The target was a bacterial SnoaL-like domain-containing protein.

Target sequence: MNMNADGETAVGVVREFWRLMGTNDFHAVAAVLAEDFVLDWPQSNERIRGARNFAVLNSEYPAHGPWTFAIGRLVGGEGQAVSDVSVTDGVQQARAISFFTVVHRKITRIVEFWPEPYAAPYDRSHLVERID

Starting antibody Fv, each chain numbered sequentially: VH: EVQLVESGAEVKKPGSSVKVSCKASGGTSNFYFISWVRQAPGQGLEWMGRILVFFDDTRYAQKFQGRVTITADESTSTAYMELSSLRSEDTAVYYCARRDTGNRSHALDYWGQGTTVTVSS VL: QSALTQPASVSGSLGQSVTISCTGTSSNIGPNGVVSWYQQHPGKAPNLMIYDSNRASGVSNRFSGSKSGNTASLTISGLQAEDEADYYCSSFTARRGRVFGGGTKLTVL

The predicted pose of the binder on its target:
Amino acid sequence: MNMNADGETAVGVVREFWRLMGTNDFHAVAAVLAEDFVLDWPQSNERIRGARNFAVLNSEYPAHGPWTFAIGRLVGGEGQAVSDVSVTDGVQQARAISFFTVVHRKITRIVEFWPEPYAAPYDRSHLVERID
Amino acid sequence: EVQLVESGAEVKKPGSSVKVSCKASGGTSNFYFISWVRQAPGQGLEWMGRILVFFDDTRYAQKFQGRVTITADESTSTAYMELSSLRSEDTAVYYCARRDTGNRSHALDYWGQGTTVTVSS
Amino acid sequence: QSALTQPASVSGSLGQSVTISCTGTSSNIGPNGVVSWYQQHPGKAPNLMIYDSNRASGVSNRFSGSKSGNTASLTISGLQAEDEADYYCSSFTARRGRVFGGGTKLTVL
Repeated sequence: MNMNADGETAVGVVREFWRLMGTNDFHAVAAVLAEDFVLDWPQSNERIRGARNFAVLNSEYPAHGPWTFAIGRLVGGEGQAVSDVSVTDGVQQARAISFFTVVHRKITRIVEFWPEPYAAPYDRSHLVERID
Repeated sequence: EVQLVESGAEVKKPGSSVKVSCKASGGTSNFYFISWVRQAPGQGLEWMGRILVFFDDTRYAQKFQGRVTITADESTSTAYMELSSLRSEDTAVYYCARRDTGNRSHALDYWGQGTTVTVSS
Repeated sequence: QSALTQPASVSGSLGQSVTISCTGTSSNIGPNGVVSWYQQHPGKAPNLMIYDSNRASGVSNRFSGSKSGNTASLTISGLQAEDEADYYCSSFTARRGRVFGGGTKLTVL
């Protein structure tokens, strides 16, 4: 029994998930998805059920070129992992913040957020500073 | 390398159906879209729908929902478009067109030669 | 009526440049939309020329595509007689699928 193996396994599975995503062959991602896999997008109140619908949805989404995924941060433990991934098609830039549940080396659930920039809601420059 | 060959011209009576085939040759993947696009005489291009062949997943333009059925037979690399309840305004050239899975722009890379369907009483 | 608006016709002299516009909305073109352009000679199938700002394989560098706001543009420089054809823009969106512009007949004078 190896307690660290569950954390390393979850991180390893998620790293493979993003590698497969990077091939843009979204059918191939099924290799790391459980049969009862779901992906939740809370921002739009939508759920993808199953690897088939996941692959179709990603294949249909238009882009200026192949999607590329760069892992900025990936942390995990006890069959859970969270990734912060930069996503681009060469023109658009986005971030995906994804929470993974991994059971028996397969992803059973993703909860995923697509943060968007927003303007400060009011002038609070006396309390904050620009990052760049 | 990818070639799309469509079935021959058809003459149909109003109220009948037509089924046009589109055979693909070349290419290295079953993971592609086949779209059907028609063009009435002297008119522009009109998208009818598409199939993602590997998953047998179809999507139709709203105008054709309920009258069009798109299918595929992976064993023969052939897609089909069937349009029912034909009217004279369905007289058109029917094209199949393919998007390669590596082309995320949804550009239609390859086109069949077109199938003329004439609906006359 | 087309979701994408193109001029019905444009003309230009041999060796000159022309630009064909394709105007939509933020929901079908917009800053993140991808537009493709097709050339069609009489009696022939359409042929992909441009997708986004890229030329399809074998397409002359006289053809270029660009986009500003909700308007995409196809520019043909060094006009030649064989450029005389119909030109269609198209976009694909997850919500509505594929739409085509009404087409533009290019006449080379």

All structures and changes in binding described here were computed, not measured.

## Variant 1

Heavy-chain R59K with light-chain G33L had a strongly negative predicted effect, so the start remained the running best. R59 had formed a salt bridge with target E60, while G33 had only grazed target H64. The variant could not be placed reliably on the target. Lysine may have lacked arginine's reach, or leucine may have crowded its loop.

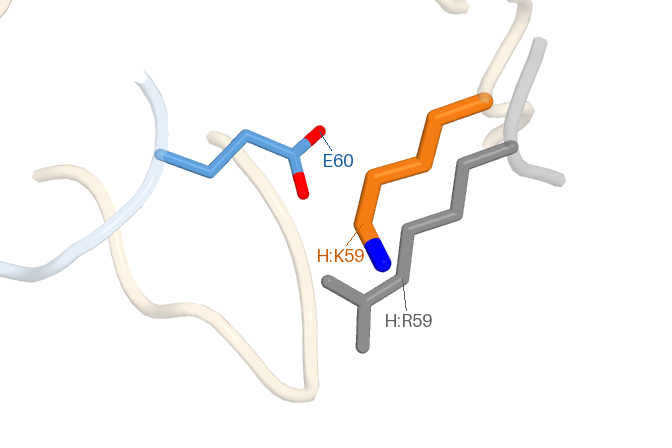
Heavy-chain R59K beside target E60, with the old side chain gray, the new one orange and target residues blue. Here and below, any dashes link polar atoms that lie close in one sampled model; the text counts only contacts that most of the models share.

## Variant 2

With heavy-chain F55Y and light-chain A94L, predicted affinity rose, and both swaps were carried forward. Y55 kept phenylalanine's packing against target H27, R52, A55 and V56 and added a hydrogen bond to H27. Where alanine had made no lasting contact, L94 reached target E60, Y61 and P62. Either gain could have outweighed the loss of the salt bridge between heavy-chain D57 and target R52.

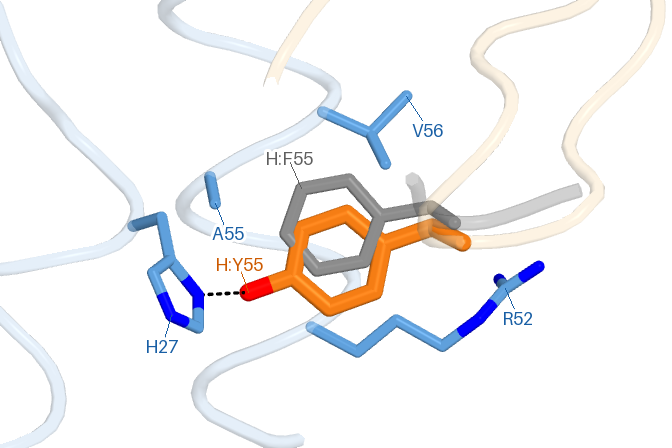
Heavy-chain F55Y with target H27, R52, A55 and V56.

## Variant 3

Heavy-chain I34M, R104T and S105G plus light-chain V34L made predicted affinity fall sharply. R104 had lain against target F26, S59, A63, G65 and W67 and hydrogen-bonded to the target backbone, whereas threonine made no stable contact. Heavy-chain positions 34 and 105 still contributed little or no contact, and light-chain L34 added target H64. Heavy-chain D57 also ended up near the like charge of target E60. That repulsion or a loosened CDR-H3 may have contributed.

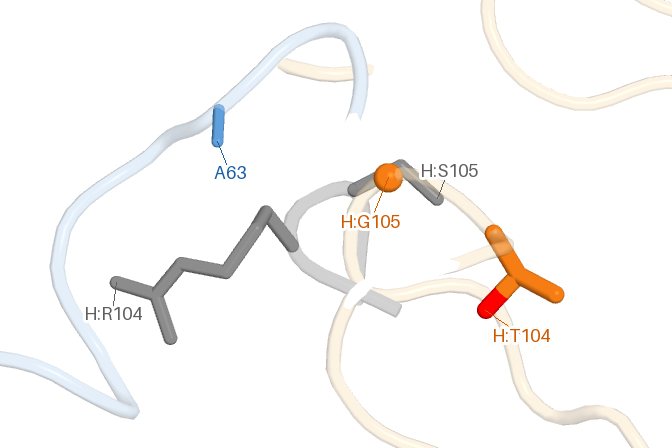
Heavy-chain R104T and S105G near target A63, with the old binder laid onto the new pose.

## Variant 4

For heavy-chain F33E and D57V with light-chain P31Y and F92M, the predicted effect was strongly negative. F33 had rested on target S59, D57 on target V56, and F92 on target E60 and P62, while P31 had brushed target H64. No dependable model of the new complex emerged. Losing aromatic packing near target S59 and E60 was a plausible cost.

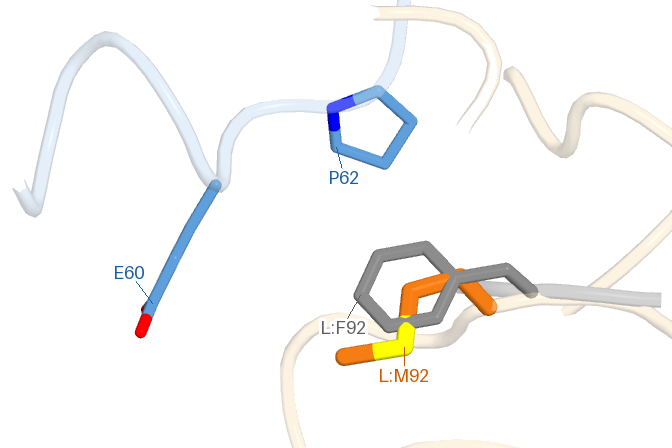
Light-chain F92M with target E60 and P62.

## Variant 5

After heavy-chain L52F, F54G, Y55S and D56R, predicted affinity fell. The rings at 54 and 55 had covered target H27. Now S55 only skimmed target R52 and V56, G54 offered a backbone hydrogen bond to R52, and R56 held no contact. F52 reached target H27 as well as V56, but apparently could not replace the lost rings. Heavy-chain D57 again approached target E60.

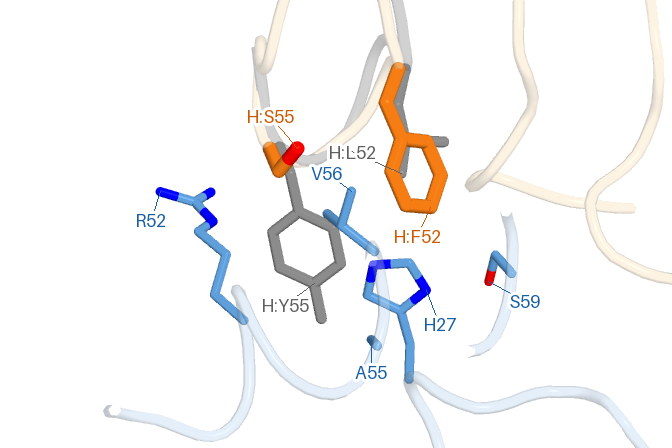
Heavy-chain Y55S and L52F with target H27, R52, A55, V56 and S59.

## Variant 6

Heavy-chain T101A and G102K had a positive predicted effect and joined the running best. A101 gave up most of threonine's contact with target S59, but K102 lay against target N24 and D25, which glycine had not reached. A positive side chain probably suited that acidic spot. Heavy-chain D57 also regained its salt bridge with target R52, and heavy-chain R104 gained a hydrogen bond to target N24.

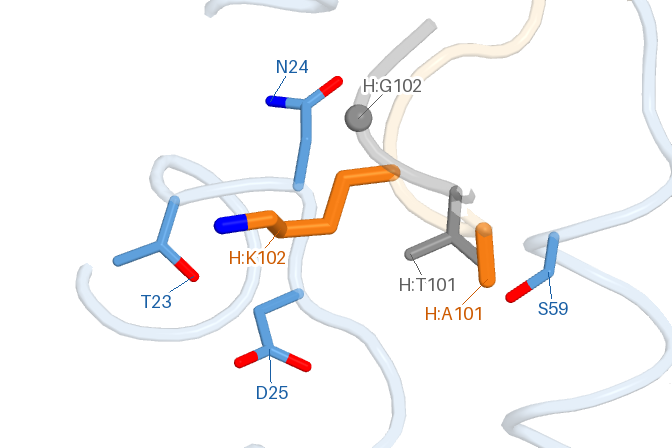
Heavy-chain G102K and T101A with target T23, N24, D25 and S59.

## Variant 7

Pairing heavy-chain F33H with R104Y made predicted affinity fall. Histidine only brushed target S59, where phenylalanine had packed. Y104 kept the backbone hydrogen bond with target A63 but lay along target A63 to P66, leaving arginine's contacts around target N24, F26 and W67. Either loss could explain the result.

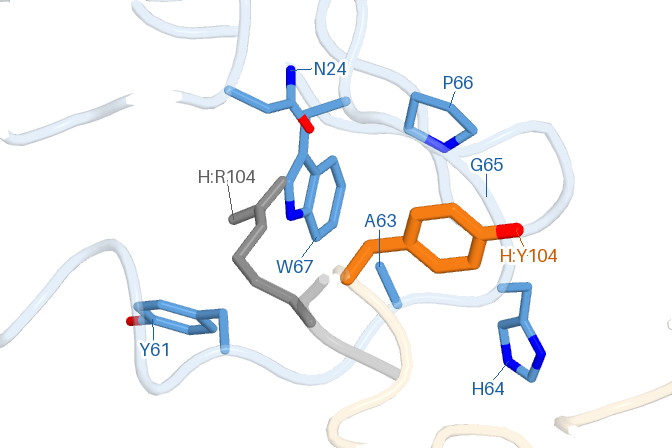
Heavy-chain R104Y with target N24, Y61 and A63 through W67.

## Variant 8

Heavy-chain F54Y with light-chain N32D left predicted affinity essentially unchanged, and neither was kept. Y54 sat against target H27 as phenylalanine had. D32 turned a glancing contact with target Q92 into a hydrogen bond, which may have gained little over bonding to water.

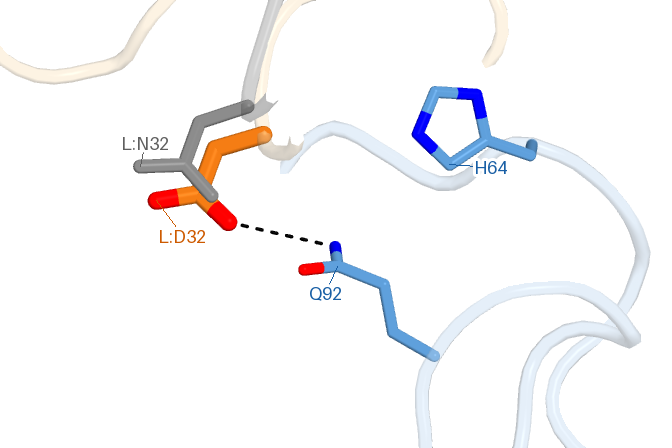
Light-chain N32D with target H64 and Q92.

## Variant 9

With heavy-chain L52I, F54L, D57E and R104G, predicted affinity rose, giving a new running best. The CDR-H2 swaps preserved their contacts: I52 on target V56, L54 on target H27, and E57 salt-bridged to target R52. G104 shed all of arginine's side-chain contacts but kept the backbone hydrogen bond with target A63, and heavy-chain S105 gained one there too. Glycine may have let the loop settle backbone to backbone, though the contacts did not clearly explain the gain.

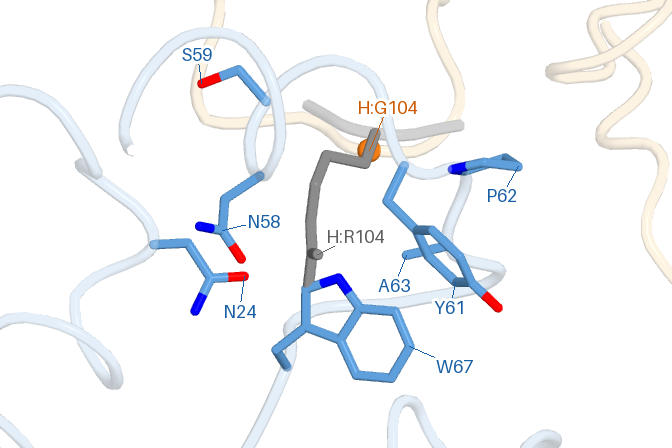
Heavy-chain R104G with target N24, N58, S59, Y61, P62, A63 and W67.

## Variant 10

The predicted effect of heavy-chain L54Y, K102R and G104A with light-chain L94Y was strongly negative. The swapped heavy-chain residues kept their partners, but Y94 retained only target E60, losing Y61 and P62. Heavy-chain Y55 also lost its packing on target H27, and heavy-chain S105 its bond to target A63. No single swap could be blamed.

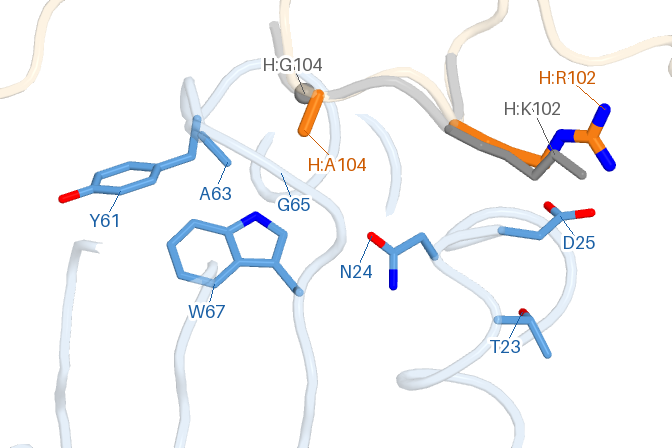
Heavy-chain G104A and K102R with target T23, N24, D25, Y61, A63, G65 and W67.

## Variant 11

Heavy-chain F31S and light-chain L94N produced a steep fall in predicted affinity. F31 had covered target H27, and L94 target E60, Y61 and P62. The new binding geometry was too uncertain to read, but both swaps replaced hydrophobic side chains with polar ones, presumably at the expense of packing.

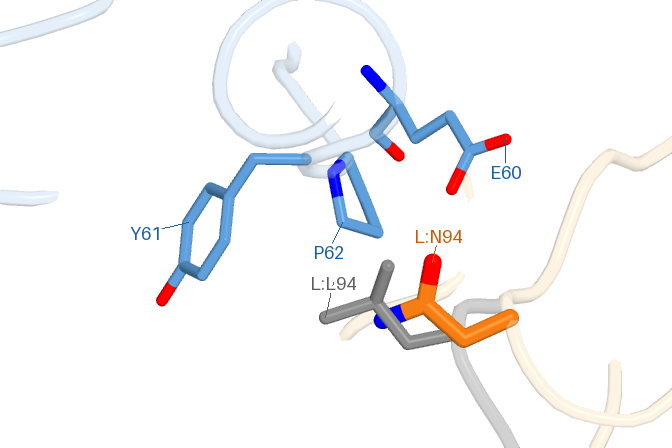
Light-chain L94N with target E60, Y61 and P62.

## Variant 12

Together, heavy-chain R50G, E57R, K102H and G104W had a large negative predicted effect. G50 lost the salt bridge to target E60, and R57 traded the one to target R52 for a hydrogen bond to target N53. H102 kept only target D25, while W104 lay along target A63 to P66 without the backbone bond. The binder shifted, and heavy-chain R59 lost its bridge to E60 too. Broken charge pairing was a likely cause.

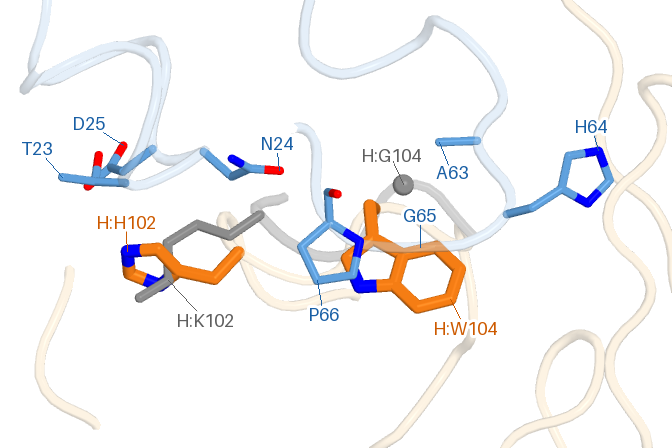
Heavy-chain G104W and K102H with target T23 through D25 and A63 through P66.

## Variant 13

When heavy-chain F31E was combined with light-chain V34F, predicted affinity fell sharply. E31 gave up packing on target H27 for a hydrogen bond to target S59 and sat near target D25, probably repelling it. The bulkier F34 added target H64. Elsewhere, heavy-chain I52 and K102 came off target V56 and D25, respectively, and heavy-chain R59 lost its salt bridge.

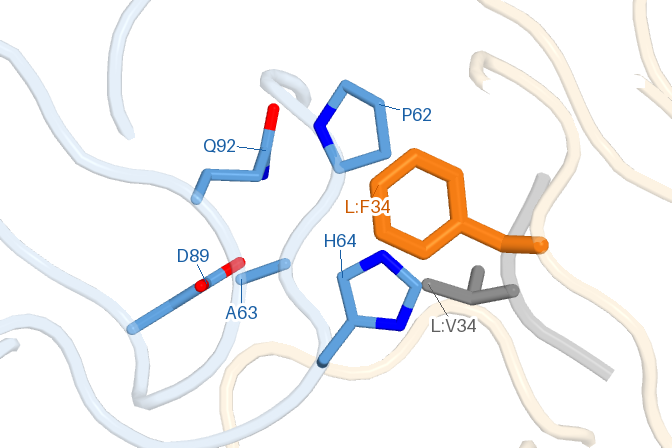
Light-chain V34F with target P62, A63, H64, D89 and Q92.

## Variant 14

Heavy-chain L54F plus light-chain L94Y gave a strongly negative predicted effect. F54 still met target H27, but Y94 again lost target Y61 and P62, and heavy-chain S105 lost its bond to target A63. Since earlier running bests had carried F54, tyrosine at 94 was the likelier culprit, although it was never tested alone.

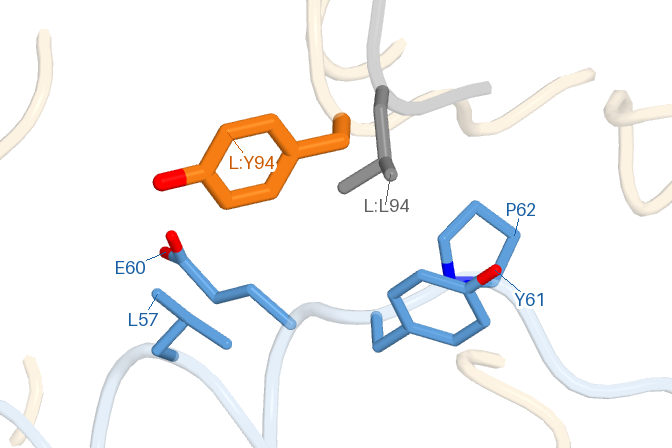
Light-chain L94Y with target L57, E60, Y61 and P62.

## The overall best

Variant 9 was best overall, with predicted affinity far above the start. It carried heavy-chain L52I, F54L, F55Y, D57E, T101A, G102K and R104G, plus light-chain A94L.

Its sequence: VH: EVQLVESGAEVKKPGSSVKVSCKASGGTSNFYFISWVRQAPGQGLEWMGRIIVLYDETRYAQKFQGRVTITADESTSTAYMELSSLRSEDTAVYYCARRDAKNGSHALDYWGQGTTVTVSS VL: QSALTQPASVSGSLGQSVTISCTGTSSNIGPNGVVSWYQQHPGKAPNLMIYDSNRASGVSNRFSGSKSGNTASLTISGLQAEDEADYYCSSFTLRRGRVFGGGTKLTVL

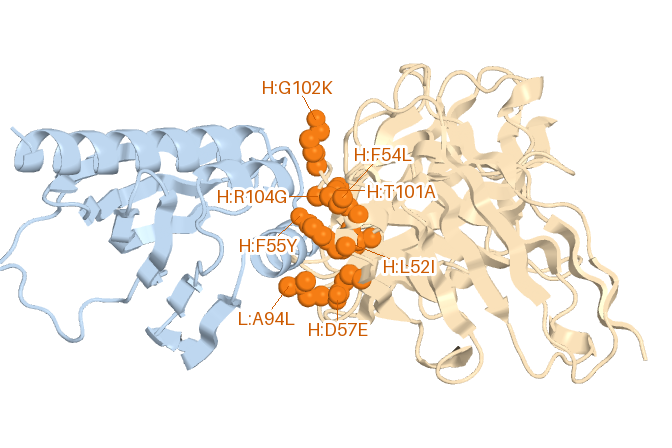
The whole final complex, with the target pale blue, the binder pale orange and side chains that differ from the start as orange spheres.

## What the predictions favored

On the target's helices, the predictions favored matched charges: heavy-chain R50 and R59 facing target E60, and an acid at heavy-chain 57 facing target R52. Hydrophobic packing surrounded these, with heavy-chain F31, L54 and Y55 on target H27, heavy-chain I52 on target V56, and heavy-chain F33 on target S59.

On the target's loops, they favored lysine at heavy-chain 102 beside target D25, and glycine at heavy-chain 104 pairing with the backbone of target A63. Light-chain V34, F92 and L94 supplied nonpolar cover for target P62.

Because swaps came in groups, the things to avoid were inferences: like charges near target D25, R52 or E60, loss of the arginines facing E60, polar replacements for heavy-chain F31 and F33, a small residue at heavy-chain 55, large rings at heavy-chain 104, and tyrosine or asparagine at light-chain 94.